The starting design is a nanobody that sits across loops and a neighboring helix of its target, a zinc ribbon domain-containing protein from the Bacteroidota/Chlorobiota group.

Target: MEDFKLIALKCPSCDSGLVVEVNDNVVYCSSCGNGYEIIDDNLVPIEINFAKPIVQGQGELIYKPFWLMNTYVNIISRNSSGGWISNLFGSPNKTEGNVLFYVPAFWMTIDSVKNLGGTFTLRNPVASPQKYNVKMTGFNFTKVDAKKIAEFIFLSIEAEKSDTLKDIKYDMKVQSMQILGVPFYKQPNGKLRDAVLGIEII

Starting nanobody: EVQLVESGGGQVETGGSLRLSCQASGSISDIYSMAWFRQRPGKEREFVATIYRYDGATTYGSSVKGRFTISRDNAKSTVYLQMNSLKPEDTAVYYCYARTVSGYSWGQGTQVTVSS

In silico complex, binder last:
Amino acid sequence: MEDFKLIALKCPSCDSGLVVEVNDNVVYCSSCGNGYEIIDDNLVPIEINFAKPIVQGQGELIYKPFWLMNTYVNIISRNSSGGWISNLFGSPNKTEGNVLFYVPAFWMTIDSVKNLGGTFTLRNPVASPQKYNVKMTGFNFTKVDAKKIAEFIFLSIEAEKSDTLKDIKYDMKVQSMQILGVPFYKQPNGKLRDAVLGIEII
Amino acid sequence: EVQLVESGGGQVETGGSLRLSCQASGSISDIYSMAWFRQRPGKEREFVATIYRYDGATTYGSSVKGRFTISRDNAKSTVYLQMNSLKPEDTAVYYCYARTVSGYSWGQGTQVTVSS
């Protein structure tokens, strides 16, 4: 019966009250702009920055969280007749390197994850993320979940168009993770449209 | 490490045209996008245009859309900004910008002055 519970916590930096839903694993202090992971009932600092809106749109501007994952990707082999060029790296002789994955940390359809996360990852569009004191809610999307979605995004990028990747061998080593608040327009039709690239999601 | 050198700035009359160039050197394979920003007198630096490496898509600031065109020449590692129908309010220092895997680079800027 008691399925929902707000947990009263205080920000370690500024002592302001935090609004935390029972299943949240990341919380953001809108008073001082600091973010925290909840690990074994402790608030552990995590870097949070925000993208500036670039594209104009209609509706209220709101911020939604992404995991921003600096990952070393190594494509070891793939089963393909003849040579191949990685869609992610875009060069005949480049099969490994650092990639900044943009992983949405809020609910959307799997096709929207592919489109929004894939396009942000391929374009890497956030030029100068900044500290802002904006309002952004906590979320329950873990670092483990983020890595799984990053692998999905990676495979989706490499399989783009008609390529079949049954035997791709790769390694992904996450080097750092932070949270990026991405601005969205909450449009009159109820759909979100990001204010960086202009991608609509449901 | 990416280095950016702008050229093509100068003085032009209202209604005229000018083409800016930005040549990239160094670790150019690490570039995800190149862009132009400008700083008008007494204003903060503002976005003008971007072109993305992956698909060549372009995005423009609202004040220049329809008048400015960003393009690239991959063989020369160069990005251009074609500026048409120039207005006095386009007077600014124009900066080239490159977004890379782990960071970004700015050019030194080139002055564009649009006279009445």
């Amino acid at each position: 019966m008691e399925d929902f519970k707000l947990i009263a916590l205080k920000c370690p930096s500024c002592d302001s009250g935090l609004v935390v839903e029972v299943n949240d694993n990341v919380v953001y202090c809108s008073s001082c702009g600091n973010g925290y992971e909840i690990i074994d009932d402790n608030l552990v600092p995590i870097e949070i920055n925000f993208a500036k809106p670039i594209v104009q749109g209609q509706g209220e501007l709101i911020y939604k969280p992404f995991w921003l994952m600096n990952t070393y990707v190594n494509i070891i082999s793939r089963n393909s007749s003849g040579g191949w060029i990685s869609n992610l790296f875009g060069s005949p002789n480049k099969t490994e390197g650092n990639v900044l994955f943009y992983v949405p940390a809020f609910w959307m359809t799997i096709d929207s994850v592919k489109n929004l996360g894939g396009t942000f990852t391929l374009r890497n569009p956030v030029a100068s993320p900044q500290k802002y004191n904006v309002k952004m809610t906590g979320f329950n999307f873990t670092k483990v979940d983020a890595k799984k979605i990053a692998e999905f995004i990676f495979l989706s990028i490499e399989a783009e168009k008609s390529d079949t990747l049954k035997d791709i061998k790769y390694d992904m080593k996450v080097q750092s993770m932070q949270i990026l608040g991405v601005p969205f327009y909450k449009q009159p039709n109820g759909k979100l449209r990001d204010a960086v690239l202009g991608i609509e999601i449901i | 490490e990416v280095q950016l050198v702008e050229s093509g700035g100068g003085q032009v009359e209202t209604g005229g045209s000018l083409r800016l160039s930005c040549q990239a050197s160094g670790s150019i394979s690490d570039i995800y996008s190149m862009a132009w920003f400008r700083q008008r007198p007494g204003k903060e630096r503002e976005f003008v245009a971007t072109i993305y490496r992956y698909d060549g898509a372009t995005t423009y600031g609202s004040s220049v859309k329809g008048r400015f065109t960003i393009s690239r020449d991959n063989a020369k590692s160069t990005v251009y900004l074609q500026m048409n129908s120039l207005k006095p309010e386009d007077t600014a220092v124009y900066y080239c910008y490159a977004r890379t895997v782990s960071g970004y680079s700015w050019g030194q800027g080139t002055q564009v002055t649009v006279s009445s």

Numbering is sequential along each chain. In the binder's CDR2 loop, Tyr52 lies against target Arg123, Pro125 and Leu197, while Asp55 forms a salt bridge with that arginine. CDR1 and CDR3 converge on target Asn124. All structures and outcomes here are computed, not measured. Each mutant is built from and compared with the baseline, the best design so far.

Problem: Binder Arg99 in CDR3 packs against and hydrogen-bonds to target Asn124. What does Arg99 to Lys do?

Solution: Predicted affinity rises, and Lys99 enters the baseline. Lysine keeps the positive charge and the hydrogen bond. Its smaller tip may fit more easily, though no added contact explains the gain.

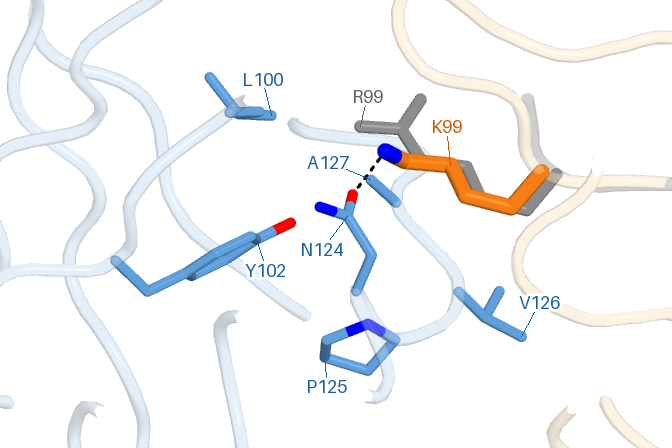
Arg99 to Lys near target Asn124 and Val126, with the old side chain gray, the new one orange and target residues blue. Each close-up shows one of several predicted models, with close polar atoms joined by dashes; some don't hold up in repeat predictions, and the text doesn't count them.

Problem: Binder Ser29 and Arg53 graze target Lys94 and Phe89 respectively, and Tyr54 rests on target Leu122. How do Ser29 to Pro, Arg53 to Phe and Tyr54 to Trp fare?

Solution: The mutant ranks far lower, with no reliable placement on the target. Proline may distort CDR1, or the bulky rings may crowd CDR2.

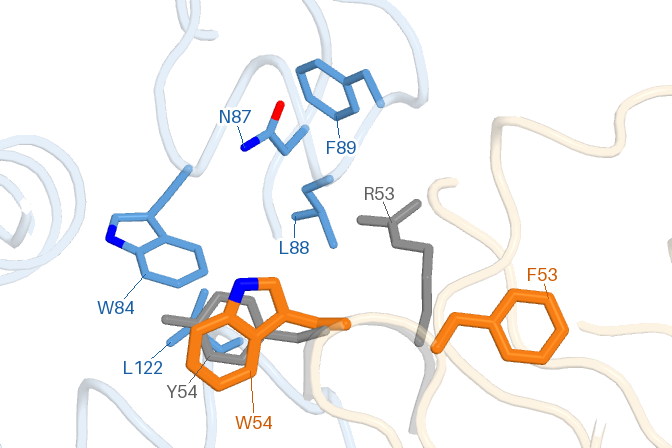
Tyr54 to Trp and Arg53 to Phe near target Trp84, Phe89 and Leu122.

Problem: Binder Tyr54 contacts target Leu122, and Tyr104 brushes target Ala127. What follows from Tyr54 to Ile with Tyr104 to Pro?

Solution: A large predicted loss follows, and the binding position becomes uncertain. Altered packing or proline's backbone constraint could be responsible.

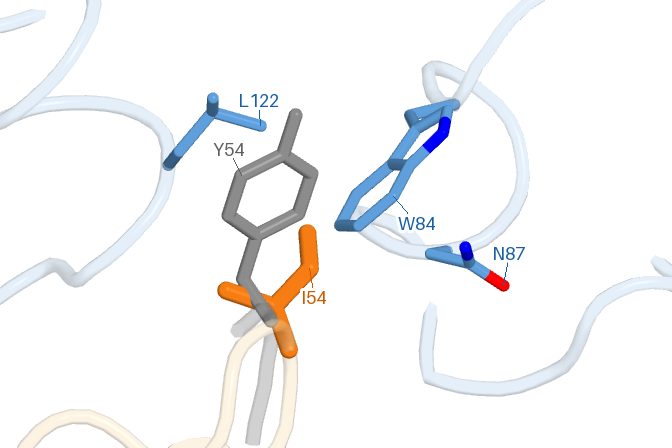
Tyr54 to Ile beside target Trp84, Asn87 and Leu122.

Problem: Binder Ile28 has no lasting contact, Tyr54 meets target Leu122, and Lys99 hydrogen-bonds to target Asn124. What about Ile28 to Thr, Tyr54 to Ile and Lys99 to Arg?

Solution: This scores far below the baseline and finds no settled pose. Undoing the favorable lysine substitution probably contributes.

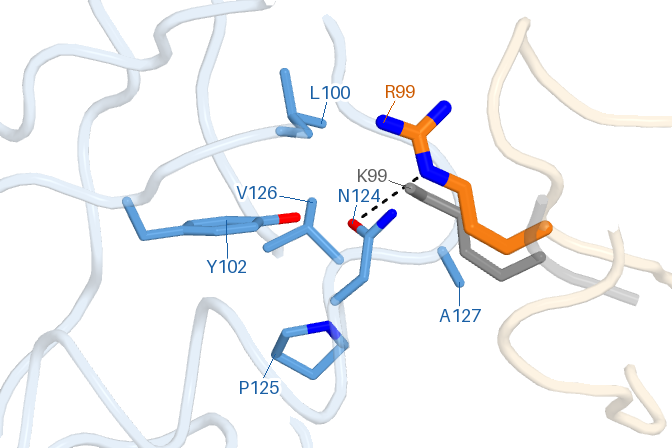
Lys99 to Arg near target Tyr102 and Asn124.

Problem: Binder Lys99 hydrogen-bonds to target Asn124. How does Lys99 to His compare?

Solution: It ranks lower. Histidine bonds to the backbone of target Asn124 and packs against that residue and Ala127. This packing apparently cannot replace a flexible, positively charged side chain.

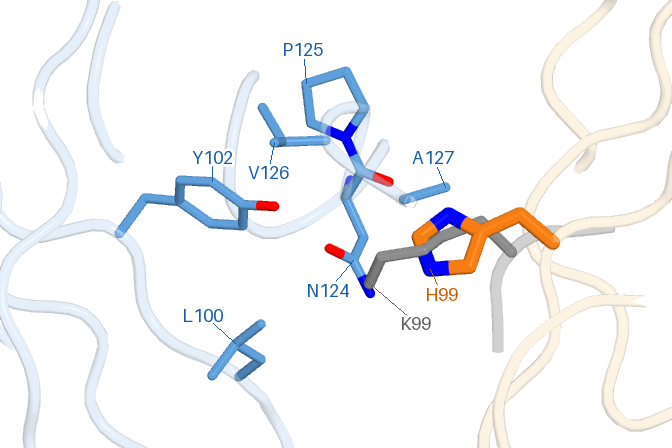
Lys99 to His beside target Asn124 and Ala127.

Problem: Binder Tyr54 lies on target Leu122, Ser102 lacks a steady partner, and Tyr104 skims target Ala127. What comes of Tyr54 to Ile, Ser102 to Asn and Tyr104 to Pro?

Solution: Predicted affinity falls sharply, and no dependable complex emerges. Asn102 does not rescue the pairing of Ile54 and Pro104.

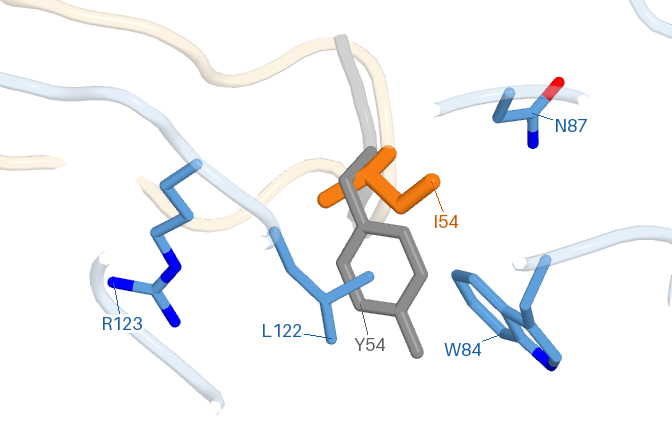
Tyr54 to Ile near target Leu122 and Arg123.

Problem: With binder Tyr54 on target Leu122, Lys99 bonded to target Asn124 and Ser102 free, what do Tyr54 to Ile, Lys99 to Glu and Ser102 to Asn do?

Solution: Together they are expected to hurt badly, leaving the pose unresolved. The charge reversal at 99 is a plausible cause, but it is not isolated.

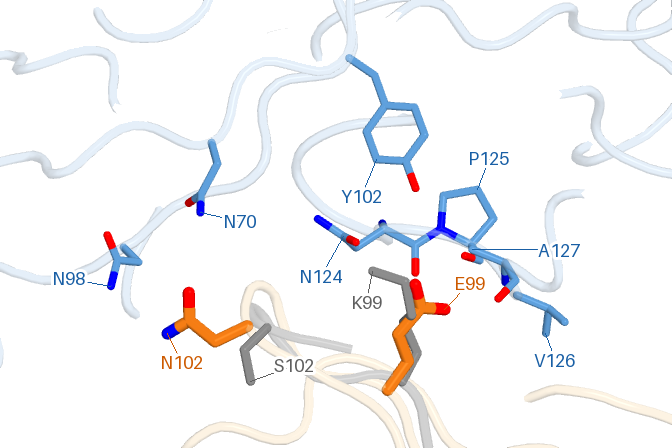
Lys99 to Glu and Ser102 to Asn, overlaid on the earlier pose near target Asn98 and Asn124.

Problem: Binder Tyr32 in CDR1 leans on target Asn124, and Tyr54 on target Leu122. What happens with Tyr32 to Asn and Tyr54 to Pro?

Solution: The pair scores below the baseline. Asn32 adds a hydrogen bond to target Asn124, and Pro54 still touches target Leu122. The contacts show no obvious defect, though proline may strain CDR2.

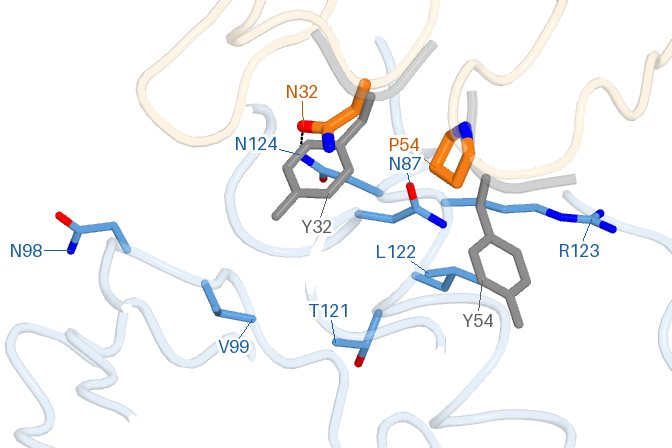
Tyr32 to Asn and Tyr54 to Pro near target Leu122 and Asn124.

Problem: Binder Tyr32 and, faintly, Ser33 touch target Asn124, while Tyr97 meets target Val126 and bonds to the Ala127 backbone. How do Tyr32 to Arg, Ser33 to Pro and Tyr97 to Arg perform?

Solution: The predicted loss is large, with no trustworthy pose. Two added charges and a rigid proline may suit this uncharged target stretch poorly.

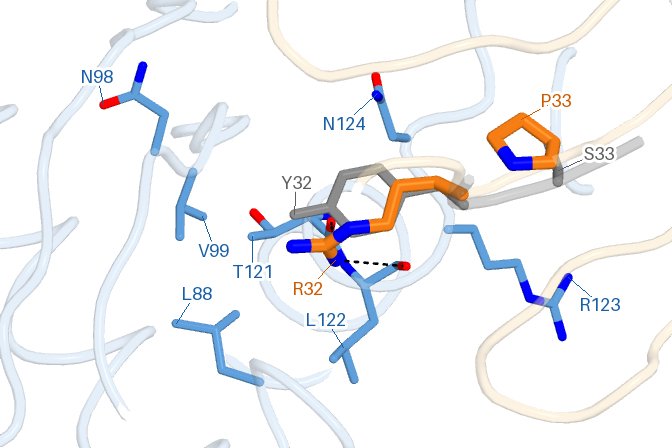
Tyr32 to Arg and Ser33 to Pro near target Asn98 and Asn124.

Problem: Binder Tyr54 covers target Leu122, Lys99 bonds to target Asn124, and Ser102 is unengaged. What results from Tyr54 to Ile, Lys99 to Arg and Ser102 to Asn?

Solution: Predicted affinity falls. Ile54 shifts to target Trp84 and Asn87, and other binder residues gain contacts nearby, while Asn102 stays free. Arg99 touches target Asn124 without the hydrogen bond, a loss that may outweigh those additions.

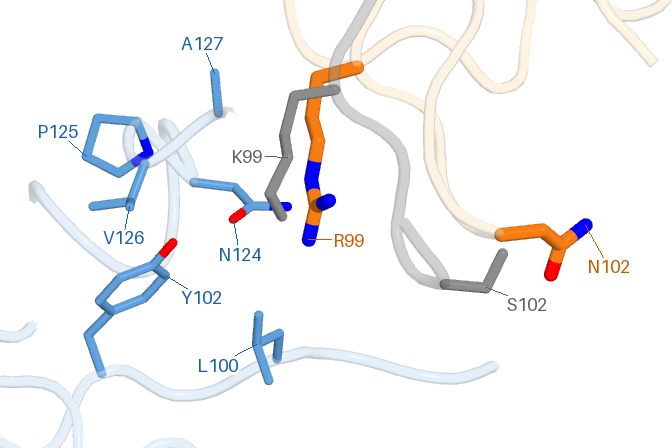
Lys99 to Arg and Ser102 to Asn near target Tyr102 and Asn124.

Problem: Binder Tyr52 lies against target Arg123, Pro125 and Leu197, Tyr54 meets target Leu122, and Thr59 just reaches target Val55 and Val196. What do Tyr52 to Phe, Tyr54 to Phe and Thr59 to Ile do?

Solution: The mutant ranks higher and becomes the baseline. Both rings keep their partners, Phe54 adds target Asn87, and Ile59 settles against target Val55 and Leu197. Binder Tyr32 and Ser33 also gain hydrogen bonds to the target backbone. Shedding hydroxyl groups probably suits this largely nonpolar patch, though no single substitution can be credited.

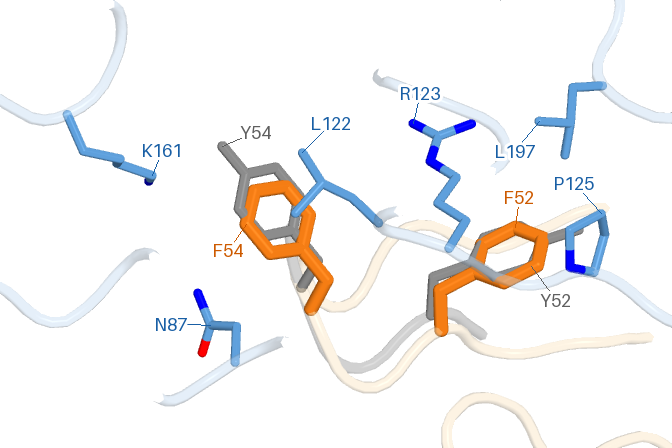
Tyr52 to Phe and Tyr54 to Phe beside target Leu122, Pro125 and Leu197.

Problem: Binder Tyr32 now touches target Leu88 and Asn124 and bonds to the backbones of target Leu88 and Asn98, while Ala35 grazes target Val126. What about Tyr32 to Asn with Ala35 to Val?

Solution: This is a predicted gain, and both substitutions are carried forward. Asn32 hydrogen-bonds to target Asn124, plausibly a good match between amides. Val35 only skims target Ala127, but binder Phe37 and Tyr97 now pack there, so repacking may contribute, despite a lost salt bridge between binder Glu44 and target Lys52.

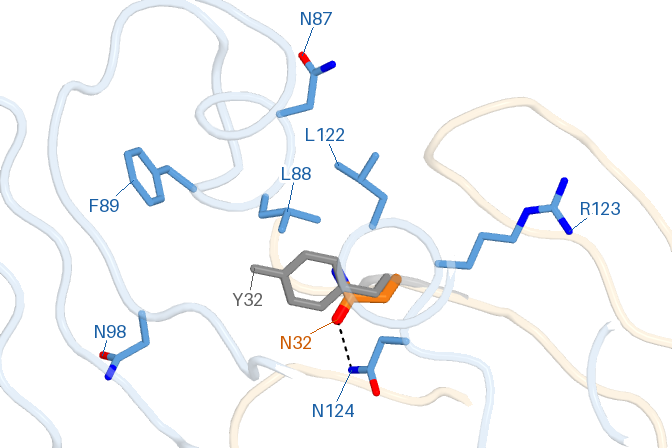
Tyr32 to Asn among target Leu88, Asn98 and Asn124.

Problem: Binder Phe54 rests on target Trp84 and Leu122, and Asp55 pairs with target Arg123. How do Phe54 to Met and Asp55 to Leu fare?

Solution: They score far below the baseline. The binder adopts another pose, where both residues make only glancing contacts around target Glu47. Leucine cannot form the salt bridge, which probably anchors CDR2.

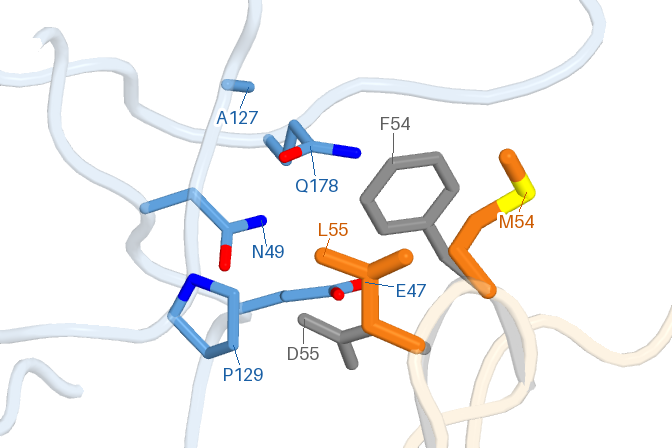
Phe54 to Met and Asp55 to Leu near target Glu47, Asn49 and Gln178, with the old binder overlaid on the new pose.

Problem: Binder Phe52 spans target Arg123, Pro125 and Leu197. What does Phe52 to Ile do?

Solution: Predicted affinity falls steeply, and the binder cannot be placed with confidence. Isoleucine is also hydrophobic, so this site seems to need a broad, flat ring.

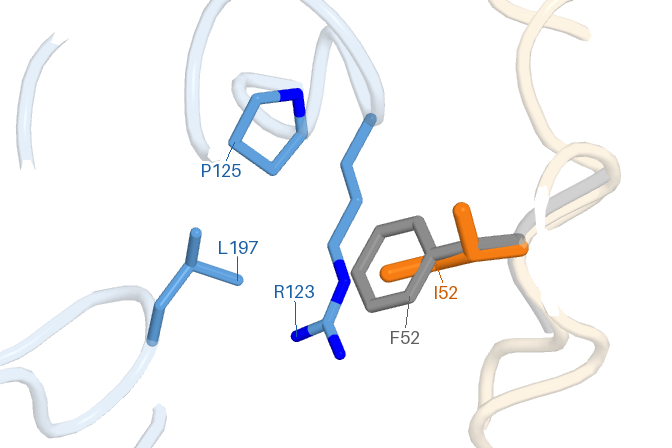
Phe52 to Ile, overlaid on the earlier pose beside target Arg123, Pro125 and Leu197.

Problem: Binder Phe54 contacts target Trp84 and Leu122, and the backbone of binder Thr100 bonds to target Asn124. What follows from Phe54 to Val with Thr100 to Ser?

Solution: The mutant ranks about level, and the baseline stays. Val54 packs against target Leu122 and Arg123, Ser100 keeps the backbone bond, and binder Ser29 leaves target Gly90. A ring at 54 appears dispensable in this setting.

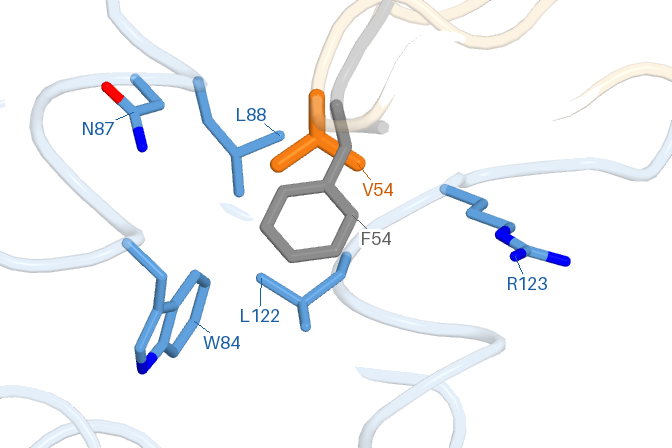
Phe54 to Val near target Trp84, Leu122 and Arg123.

Problem: Binder Ser29 touches target Gly90, Arg53 brushes target Asn87 and Gly90, and Tyr97 lies along target Ala127 and Ser128, bonding to the latter's backbone. What comes of Ser29 to Ala, Arg53 to Ser and Tyr97 to Ile?

Solution: They are expected to hurt. Ala29 and Ser53 disengage, Ile97 scarcely reaches target Val126, and binder Lys99 loses its bond to that residue's backbone. Contacts gained elsewhere apparently fail to compensate.

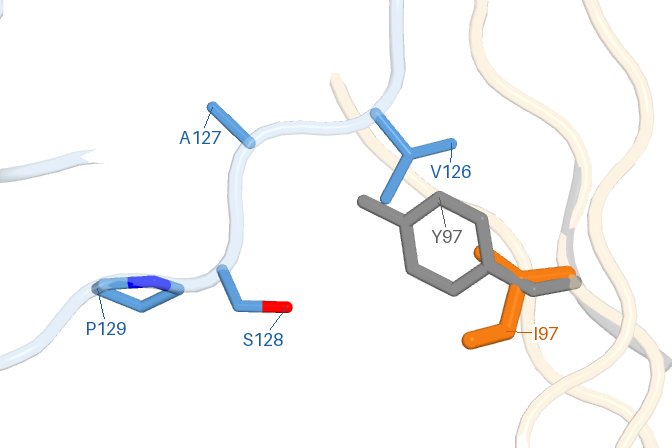
Tyr97 to Ile beside target Val126, Ala127 and Ser128.

Problem: Binder Asp55 forms the salt bridge with target Arg123. How does Asp55 to Glu compare?

Solution: It ranks far lower. The pose changes, leaving Glu55 without a stable partner. Since the charge is unchanged, the bridge probably depends on aspartate's shorter reach.

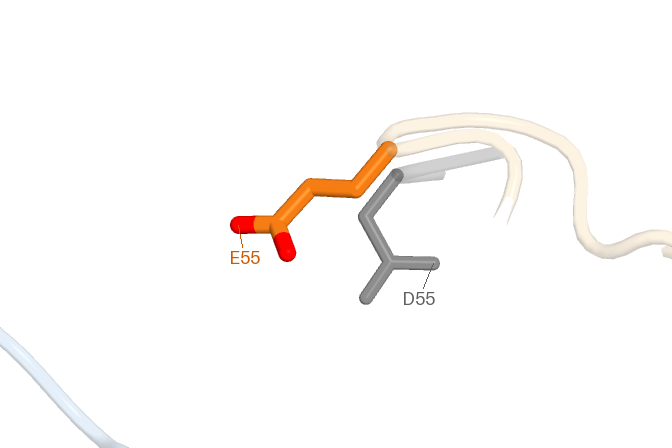
Asp55 to Glu, with the old binder overlaid on the new pose and no target residue near enough to draw.

Problem: Binder Ser29 meets target Gly90, and Tyr97 holds target Ala127 and Ser128. What happens with Ser29 to Lys and Tyr97 to Leu?

Solution: A large predicted loss results. Lys29 still touches target Gly90 and binder Lys99 gains contacts, but Leu97 loses hold of the target. Leucine lacks tyrosine's reach and hydroxyl, which is the likelier cause.

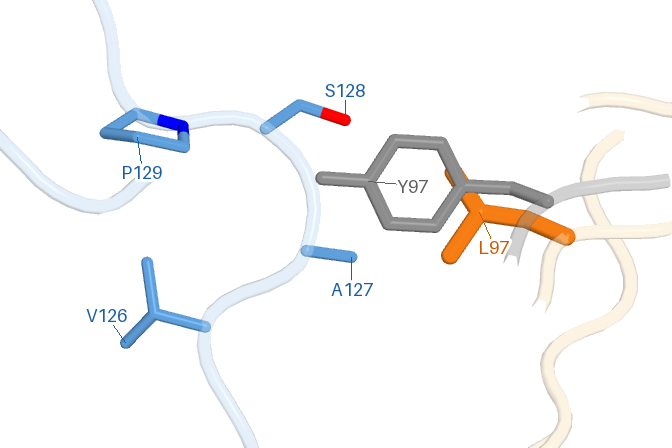
Tyr97 to Leu near target Ala127 and Ser128.

The best design overall carries Tyr32 to Asn, Ala35 to Val, Tyr52 to Phe, Tyr54 to Phe, Thr59 to Ile and Arg99 to Lys. It ranks far higher than the start, with a confidently predicted interface.

Final nanobody: EVQLVESGGGQVETGGSLRLSCQASGSISDINSMVWFRQRPGKEREFVATIFRFDGATIYGSSVKGRFTISRDNAKSTVYLQMNSLKPEDTAVYYCYAKTVSGYSWGQGTQVTVSS

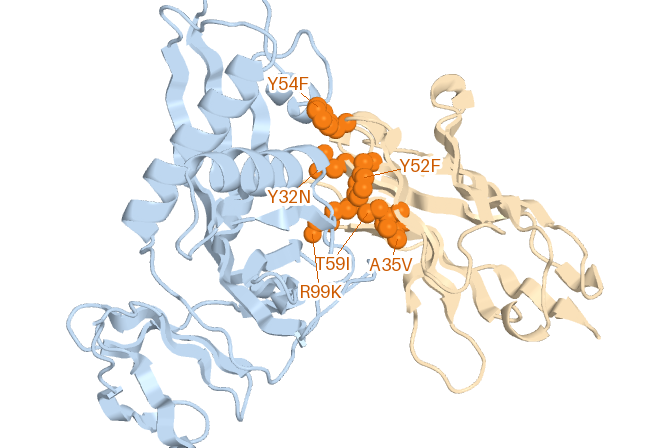
The final complex, with the target pale blue, the binder pale orange and substituted side chains as orange spheres.

The predictions favor a binder that grips the target from Leu122 to Ser128. In CDR2, that means an aromatic ring at 52 against target Arg123, Pro125 and Leu197, and aspartate at 55 for the salt bridge. Nonpolar packing from Ile59 and Phe54 accompanies them, with valine apparently tolerated at 54. Around target Asn124 and Val126, the favored binder offers hydrogen bonds from Asn32, Ser33, Lys99 and the backbone at 100, while its Tyr97 reaches target Ala127 and Ser128.

The clearest things to avoid in the binder are isoleucine at 52, glutamate at 55, and histidine or arginine in place of Lys99. Replacing Tyr97, adding prolines to the loops and putting isoleucine at 54 also consistently accompany predicted losses, although each appears only alongside other substitutions.